# A nanobody interface with fluorescence recovery protein

The target is bacterial fluorescence recovery protein (RFP).

Target sequence: MLRDIKWSPSEKKIAREAFNKAHEREMESIKFSLYEKVAAIKKDKDIWELHNYLSERRDQVDSKYDYRYSVLLNVFARLIMEGFLFEDDLVGLSDEKIAIIDKFCSL

Starting nanobody, numbered sequentially along the chain: QVQLVESGGGLVQAGGSLRLSCAASGISSTPWFMAWYRQDPGKQRALVARIYRDGSTRYDDSVKGRFTISRDNAKNTVHLQMNSLKPEDTAVYYCNAYDSDTGTHYWGQGTQVTVSS

Predicted complex (target, then binder):
Amino acid sequence: MLRDIKWSPSEKKIAREAFNKAHEREMESIKFSLYEKVAAIKKDKDIWELHNYLSERRDQVDSKYDYRYSVLLNVFARLIMEGFLFEDDLVGLSDEKIAIIDKFCSL
Amino acid sequence: QVQLVESGGGLVQAGGSLRLSCAASGISSTPWFMAWYRQDPGKQRALVARIYRDGSTRYDDSVKGRFTISRDNAKNTVHLQMNSLKPEDTAVYYCNAYDSDTGTHYWGQGTQVTVSS
């Protein structure tokens, strides 16, 4: 099913831009949380908990942002559900692709 | 520990208004977004409106111009002002908050909105 989906040159541009925008938004979210956590440090162990937080976020970002076309619609659905990608960012993708993304979001 | 408590649902005549409120407690950081979803019997939950930490918003097309979402980051509360209500707006409305620190969605218990013709 996903292996048979074709991506036009214009769709590839839209996808790359959307992927990069979502990544930027997620990094902005992490930066904000980092400032809040630094401000909330009260005990030395909070410093090490902050390290663990950043390590976990790095692993998640590295695994989530997978730009292989065979899985990209799943990636976009996840990013929409997490609020880092908007349907407006995907304007120009085919109705078929939007429908698949919507189906994944409902799961 | 995290609790989302909705209020403000009820029965209203078509053309009327309701204001839904939701308070999140037990969250240690400002949620990335807060949102309202609706669920019709036998259907999956659908996004109605979402508001991000910076105040930006997203609306389902069916409610644009009639509903307004707002949030108070200091209180971790979100509101949905529902104007010009129609019978098709009848549903259970759920409060949702996304905590990007834990990667977790939190959900309220739901509040019934019924719009009579």
């Amino acid at each position: 099913m996903l292996r048979d989906i074709k991506w036009s040159p214009s769709e590839k541009k839209i996808a790359r831009e959307a992927f990069n925008k979502a990544h930027e938004r997620e990094m902005e979210s992490i930066k904000f949380s980092l400032y809040e956590k630094v401000a909330a440090i009260k005990k030395d162990k909070d410093i090490w908990e902050l390290h663990n937080y950043l390590s976990e976020r790095r692993d998640q970002v590295d695994s989530k942002y997978d730009y292989r076309y065979s899985v990209l619609l799943n990636v976009f659905a996840r990013l929409i559900m997490e609020g880092f990608l908007f349907e407006d960012d995907l304007v120009g993708l085919s109705d078929e692709k939007i429908a698949i993304i919507d189906k994944f979001c409902s799961l | 520990q995290v609790q989302l408590v909705e209020s403000g649902g009820g029965l209203v005549q078509a053309g009327g208004s309701l204001r839904l409120s939701c308070a999140a407690s037990g969250i240690s950081s400002t949620p990335w977004f807060m949102a309202w979803y609706r669920q019709d019997p036998g259907k999956q939950r659908a996004l109605v409106a979402r508001i991000y930490r910076d105040g930006s918003t997203r609306y389902d097309d069916s409610v644009k111009g009639r509903f307004t979402i707002s949030r108070d980051n200091a209180k971790n509360t979100v509101h949905l002002q529902m104007n010009s209500l129609k019978p098709e707006d009848t549903a259970v409305y759920y409060c949702n908050a996304y905590d990007s620190d834990t990667g977790t969605h939190y959900w309220g218990q739901g509040t019934q909105v019924t719009v009579s013709s």

All structures here were modelled, and every effect on binding was computed from those models rather than measured.

## The CDRs around target F32 and the G83 loop

The first variant was R53Y/Y98F. Binder R53, in CDR2, had rested against target F32, and Y98, in CDR3, against target E82 and F84. The pair was predicted to be beneficial and became the parent sequence, the basis for further edits. The new tyrosine stayed on F32 and added a hydrogen bond to target E28, while F98 kept its packing without the hydroxyl. An aromatic partner may suit F32, though neither edit was tested alone.

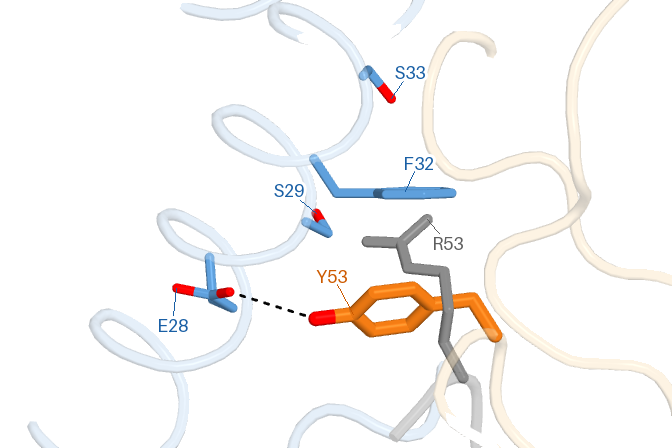
R53Y beside target E28, S29, F32 and S33, with the old side chain gray, the new one orange and target residues blue. These views use one predicted model apiece and draw its polar contacts as dashes; the discussion ignores those that don't recur across predictions.

F33H/Y52W changed CDR1's F33, which lay on target E82 and G83, and CDR2's Y52, which covered target G83 and F86 and hydrogen-bonded to the G83 backbone. The calculation strongly disfavored it, and no reliable complex emerged. Histidine is more polar and tryptophan bulkier than the rings they replaced, so either could have fitted this loop poorly.

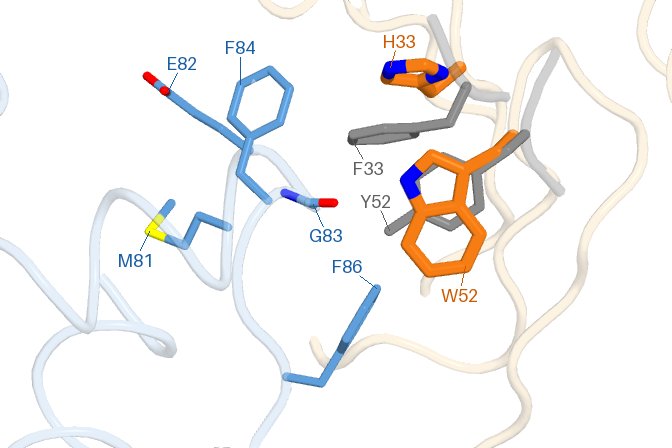
F33H/Y52W laid onto the parent's pose, near target E82, G83, F84 and F86.

In S29W/T30S/S100G, binder S29 had only grazed target E36, T30 had touched target F32 and hydrogen-bonded to E36, and the S100 backbone had bonded to target R57. This was a far poorer predicted binder, with no dependable pose. Added bulk in CDR1, a lost methyl group or a more flexible CDR3 could each have contributed.

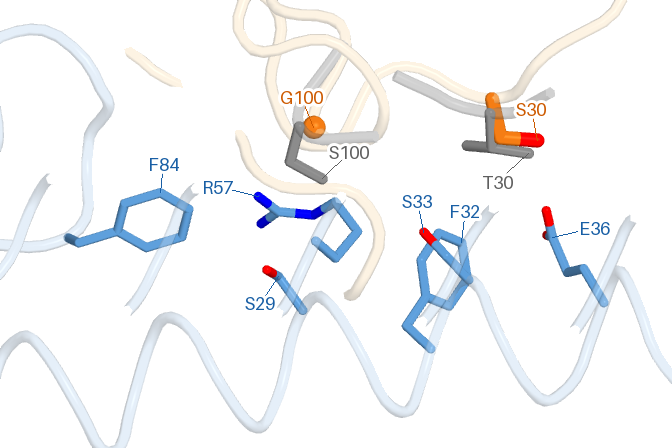
T30S and S100G with target S29, F32, S33, E36 and R57.

Y52V altered only the binder tyrosine over target G83 and F86. It was expected to hurt severely, and the nanobody could no longer be placed with confidence. Valine has neither the ring to cover the loop nor the hydroxyl to reach its backbone, which probably explains the loss.

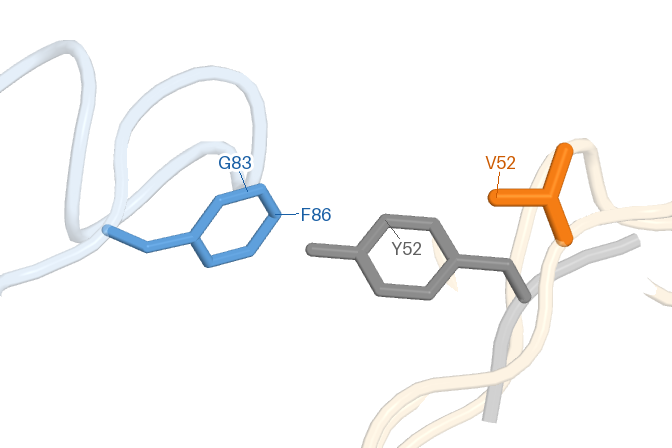
Y52V next to target G83 and F86.

Next came W32I/F33Y in CDR1, where W32 had contacted target E28, S29 and F84, and F33 target E82 and G83. The change was predicted to be neutral and was not carried forward. I32 retained S29 and F84, and Y33 added a hydrogen bond to the target M81 backbone, but binder D101 lost its bond to target S33. Gains and losses may have cancelled.

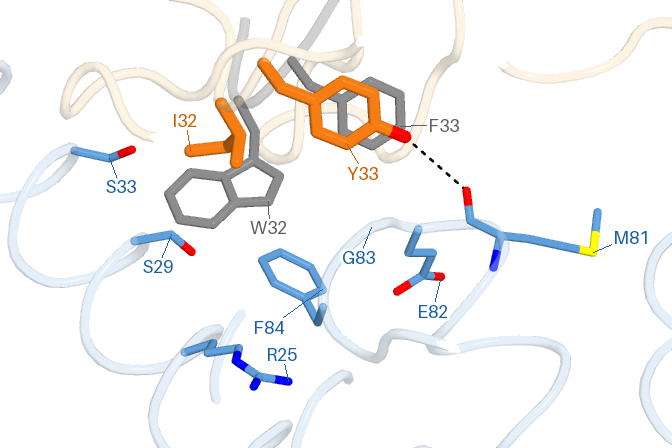
W32I/F33Y among target S29, M81, E82, G83 and F84.

T30D/S100D/T102S replaced binder T30, on target F32 and E36, S100, backbone-bonded to target R57, and T102, which had no steady partner. Predicted binding fell sharply, and the pose became uncertain. An aspartate beside E36 could have been repelled, although the other edits may share the blame.

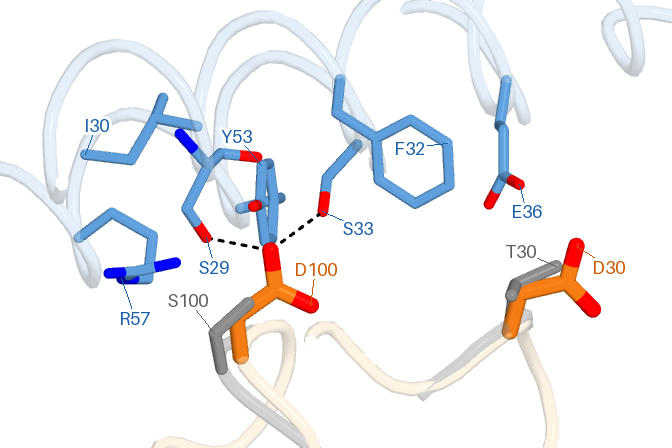
T30D and S100D near target F32, S33, E36, Y53 and R57.

F33Y/R58S/F98I involved the binder rings on target E82, G83 and F84, plus CDR2's R58, which lay on target F86 and formed a salt bridge with target D88. It was predicted to be highly deleterious and gave no trustworthy structure. Since F33Y had been tolerated alongside W32I, losing the arginine or the ring at 98 seemed the likelier cause.

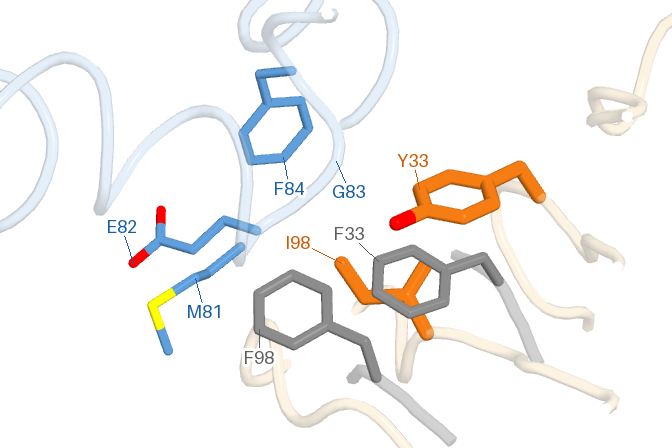
F33Y and F98I facing target M81, E82, G83 and F84.

## The edges of the interface

G103Q put a side chain on a CDR3 position with no lasting target contact. The calculation favored it, and it joined the parent sequence. The glutamine hydrogen-bonded to target Q60, K64 and R78 and packed against Q60. Its long reach and an amide that both donates and accepts hydrogen bonds probably suited this previously unused polar patch.

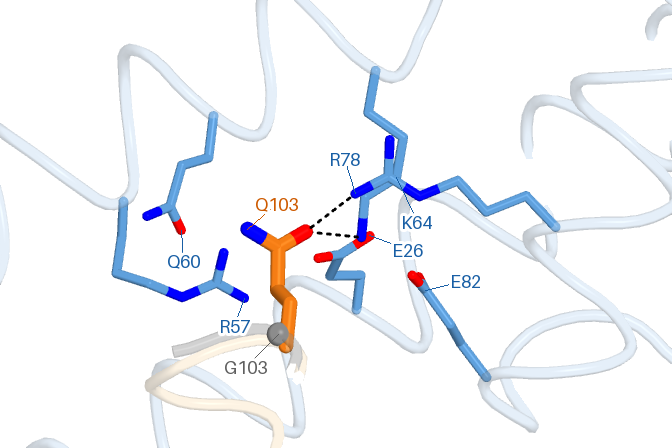
G103Q with target R57, Q60, K64 and R78.

T30S, now alone, removed a methyl group from the binder residue touching target F32 and E36. This was expected to hurt. Serine kept both the packing and the hydrogen bond, so the contacts offered no explanation.

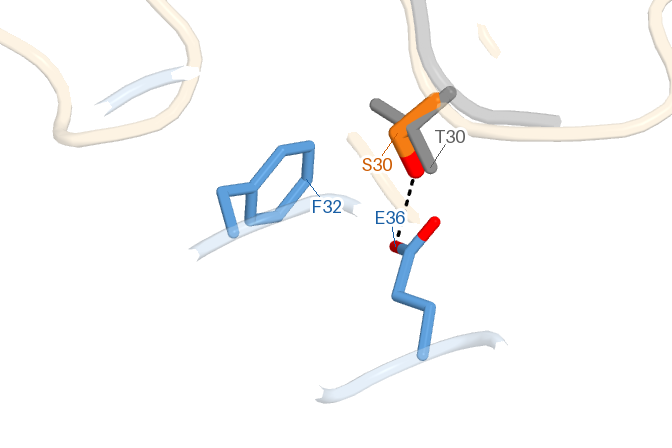
T30S beside target F32 and E36.

R58N exchanged the binder arginine that spanned target F86 and D88, and was predicted to diminish binding. Asparagine still touched F86, but the salt bridge disappeared, as did binder Q103's bonds to target Q60 and R78. A short, neutral side chain presumably could not replace the charge pairing.

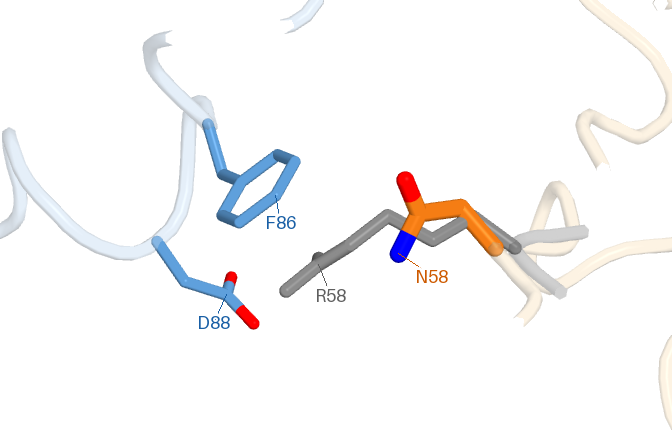
R58N with target F86 and D88.

F98Y/S100Y/H105Y placed tyrosines along CDR3. F98 had lain on target E82 and F84, S100 had brushed target S29, S33, R57 and F84, and H105 had bonded to the target M81 backbone. The result was a poorer predicted binder. Y100 made extensive contacts, including a hydrogen bond to target E26, and Y105 kept the M81 bond. However, Y98 left F84 and binder Q103 lost target K64 and R78, suggesting that the extra bulk displaced useful contacts.

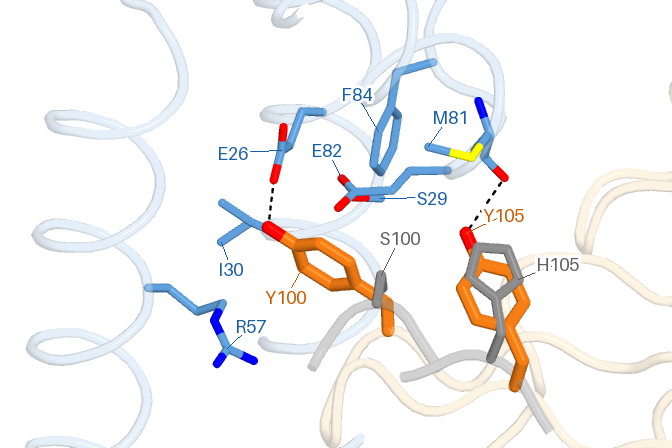
S100Y and H105Y near target E26, I30, R57, M81 and F84.

## The target's 80s loop and the helices around S33 and Y53

Y52I/R58I/D101S edited binder Y52 and R58, on target G83, F86 and D88, together with CDR3's D101. That aspartate had hydrogen-bonded to target S33 and Y53 and paired with target K37. The variant was heavily disfavored by the calculation, and its placement was unresolved. Substitutions at 52 and 58 had each been costly alone, so this said little about 101.

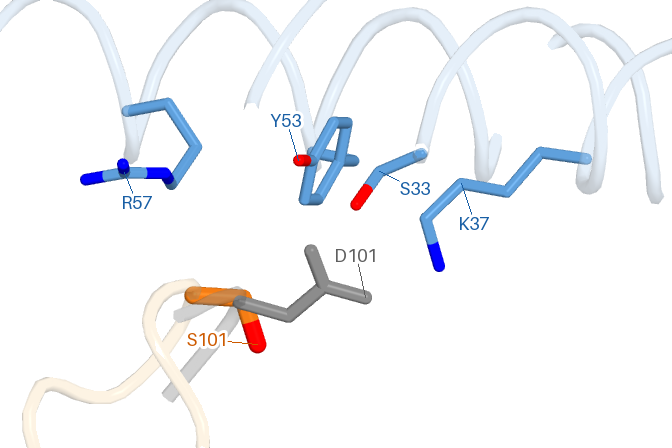
D101S laid onto the parent's pose, with target S33, K37, Y53 and R57.

S29D/F33W/F98W added a charge at binder S29, just touching target E36, and enlarged the rings over target E82, G83 and F84. It was expected to hurt greatly. D29 paired with target K37 but sat close to the like charge of E36. W33 gained a bond to the E82 backbone, while W98 lost F84 and binder Q103 lost target Q60 and R78. Repulsion and crowding were both plausible causes.

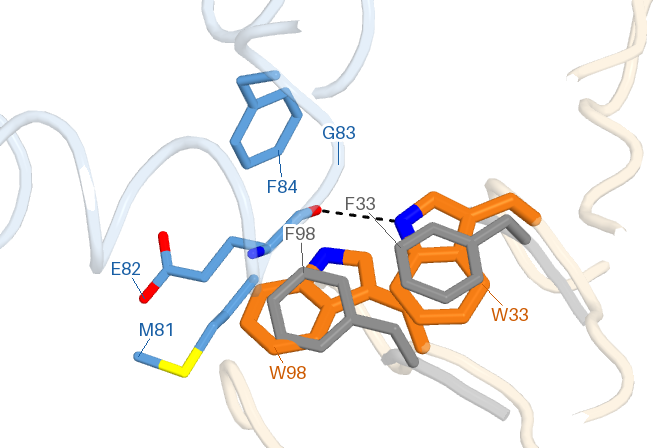
F33W and F98W against target M81, E82, G83 and F84.

In S56T/S100I, CDR2's S56 had no consistent partner, and binder S100 had lightly touched target S29, S33, R57 and F84. The pair was predicted to be deleterious. T56 still made no steady contact, whereas I100 settled against S29 and F84. The contacts did not explain the decline, though a branched hydrophobe may sit badly in these partly polar surroundings.

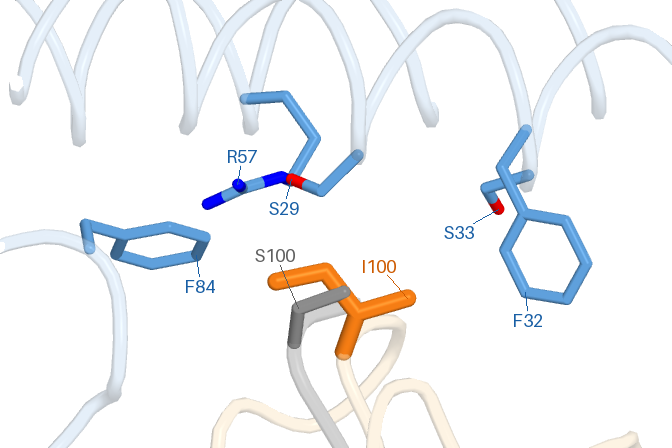
S100I among target S29, F32, S33, R57 and F84.

T30Q/D101M changed the binder residues bonded to target E36 and to target S33, K37 and Y53, respectively. A large drop in binding was predicted. Q30 kept F32 but lost the E36 bond. M101 lay along S33, E36 and K37 without the salt bridge, hydrogen bonds or Y53 contact, and binder Q103 again lost target Q60 and R78. The new packing apparently did not repay these losses.

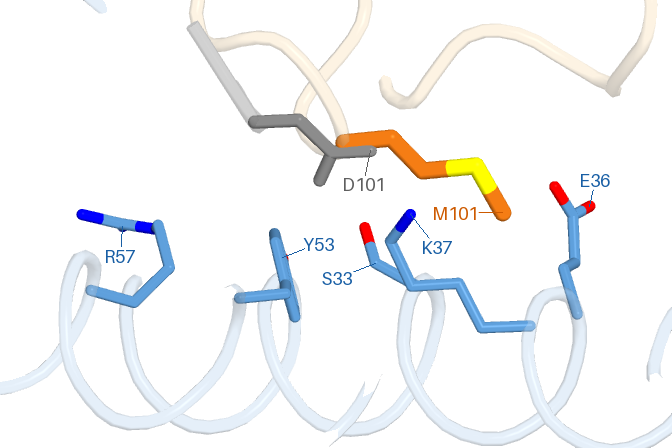
D101M with target S33, E36, K37 and Y53.

T30Y/Y52L put a ring at binder 30, next to target F32 and E36, and removed the one over target G83 and F86. The calculation disfavored it by a wide margin and settled on no convincing pose. This echoed Y52V, although tyrosine at 30 may have contributed.

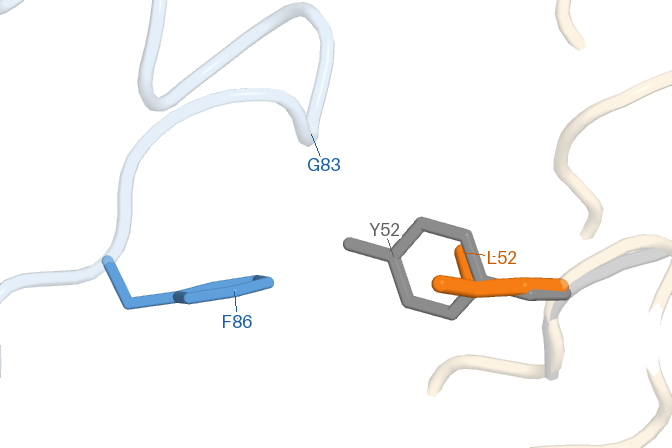
Y52L laid onto the parent's pose, beside target G83 and F86.

F33V/Y52H/F98N substituted binder rings that together covered target E82, G83, F84 and F86. It was a much poorer predicted binder, without a credible complex. Smaller or more polar side chains probably left too little surface against the loop.

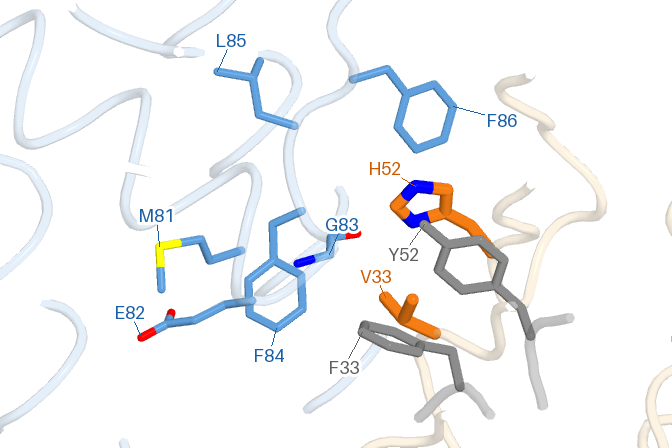
F33V and Y52H by target E82, G83, F84 and F86.

T30N/W32Y/D101W altered binder T30, on target F32 and E36, W32, on target S29 and F84, and D101, bonded to target S33, K37 and Y53. The combination was predicted to boost binding and became the parent sequence. The pose shifted. W101 packed against target K37, L50 and Y53 and bonded to S33 through its backbone, Y32 lay on target E28, S29 and F32, and N30 made only slight contact. Binder F33 lost its packing and Y52 its G83 bond, while binder R50 took up that bond and joined L47 on target F86. The broad indole may have repaid the lost salt bridge where methionine had not, but no edit was isolated.

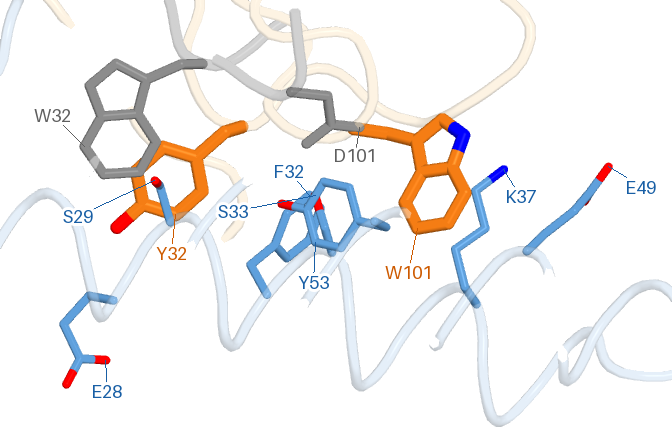
W32Y and D101W with target E28, S29, F32, S33, K37 and Y53.

P31L/F33N changed CDR1 residues that now only skimmed target F32 and G83, respectively. It was predicted to diminish binding drastically, leaving the pose undetermined. Such light contacts could not account for this, but the proline and phenylalanine may have held the loop in shape.

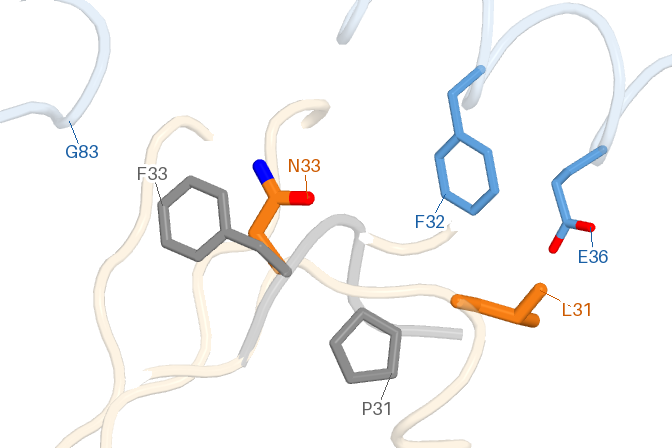
P31L/F33N laid onto the parent's pose, near target F32, E36 and G83.

## The interface as a whole

The best design carried T30N/W32Y/R53Y/Y98F/D101W/G103Q and was a far better predicted binder than the start, with a confidently modelled interface.

Its sequence: QVQLVESGGGLVQAGGSLRLSCAASGISSNPYFMAWYRQDPGKQRALVARIYYDGSTRYDDSVKGRFTISRDNAKNTVHLQMNSLKPEDTAVYYCNAFDSWTQTHYWGQGTQVTVSS

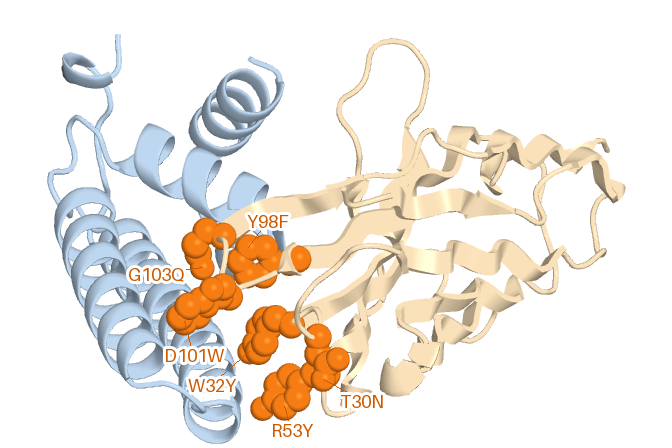
The final complex, with the target pale blue, the binder pale orange and side chains that differ from the start as orange spheres.

The predictions favor aromatic side chains on the target's hydrophobic surfaces: binder Y32 and Y53 on target F32, F98 on target F84, and W101 against target K37, L50 and Y53. On the target's G83 to D88 stretch, they favor binder R50 bonding to the backbone, L47 on F86, and R58 reaching D88.

Within CDR3, they favor a small serine at 100, finally bonded to target S29, S33 and Y53, and glutamine at 103, which ended against target R57. Binder H105 supplied a hydrogen bond to the target E82 backbone.

The calculations argue against replacing binder Y52, even though its role in the final pose was unclear, and against removing the charge at 58. Less certainly, because these edits came in groups, they disfavor losing the rings at 33 and 98, enlarging 100, and placing acids near target E36. Like charges remained between binder R58 and target R25, and between binder D61 and target D88; whether relieving them would improve predicted binding was not isolated.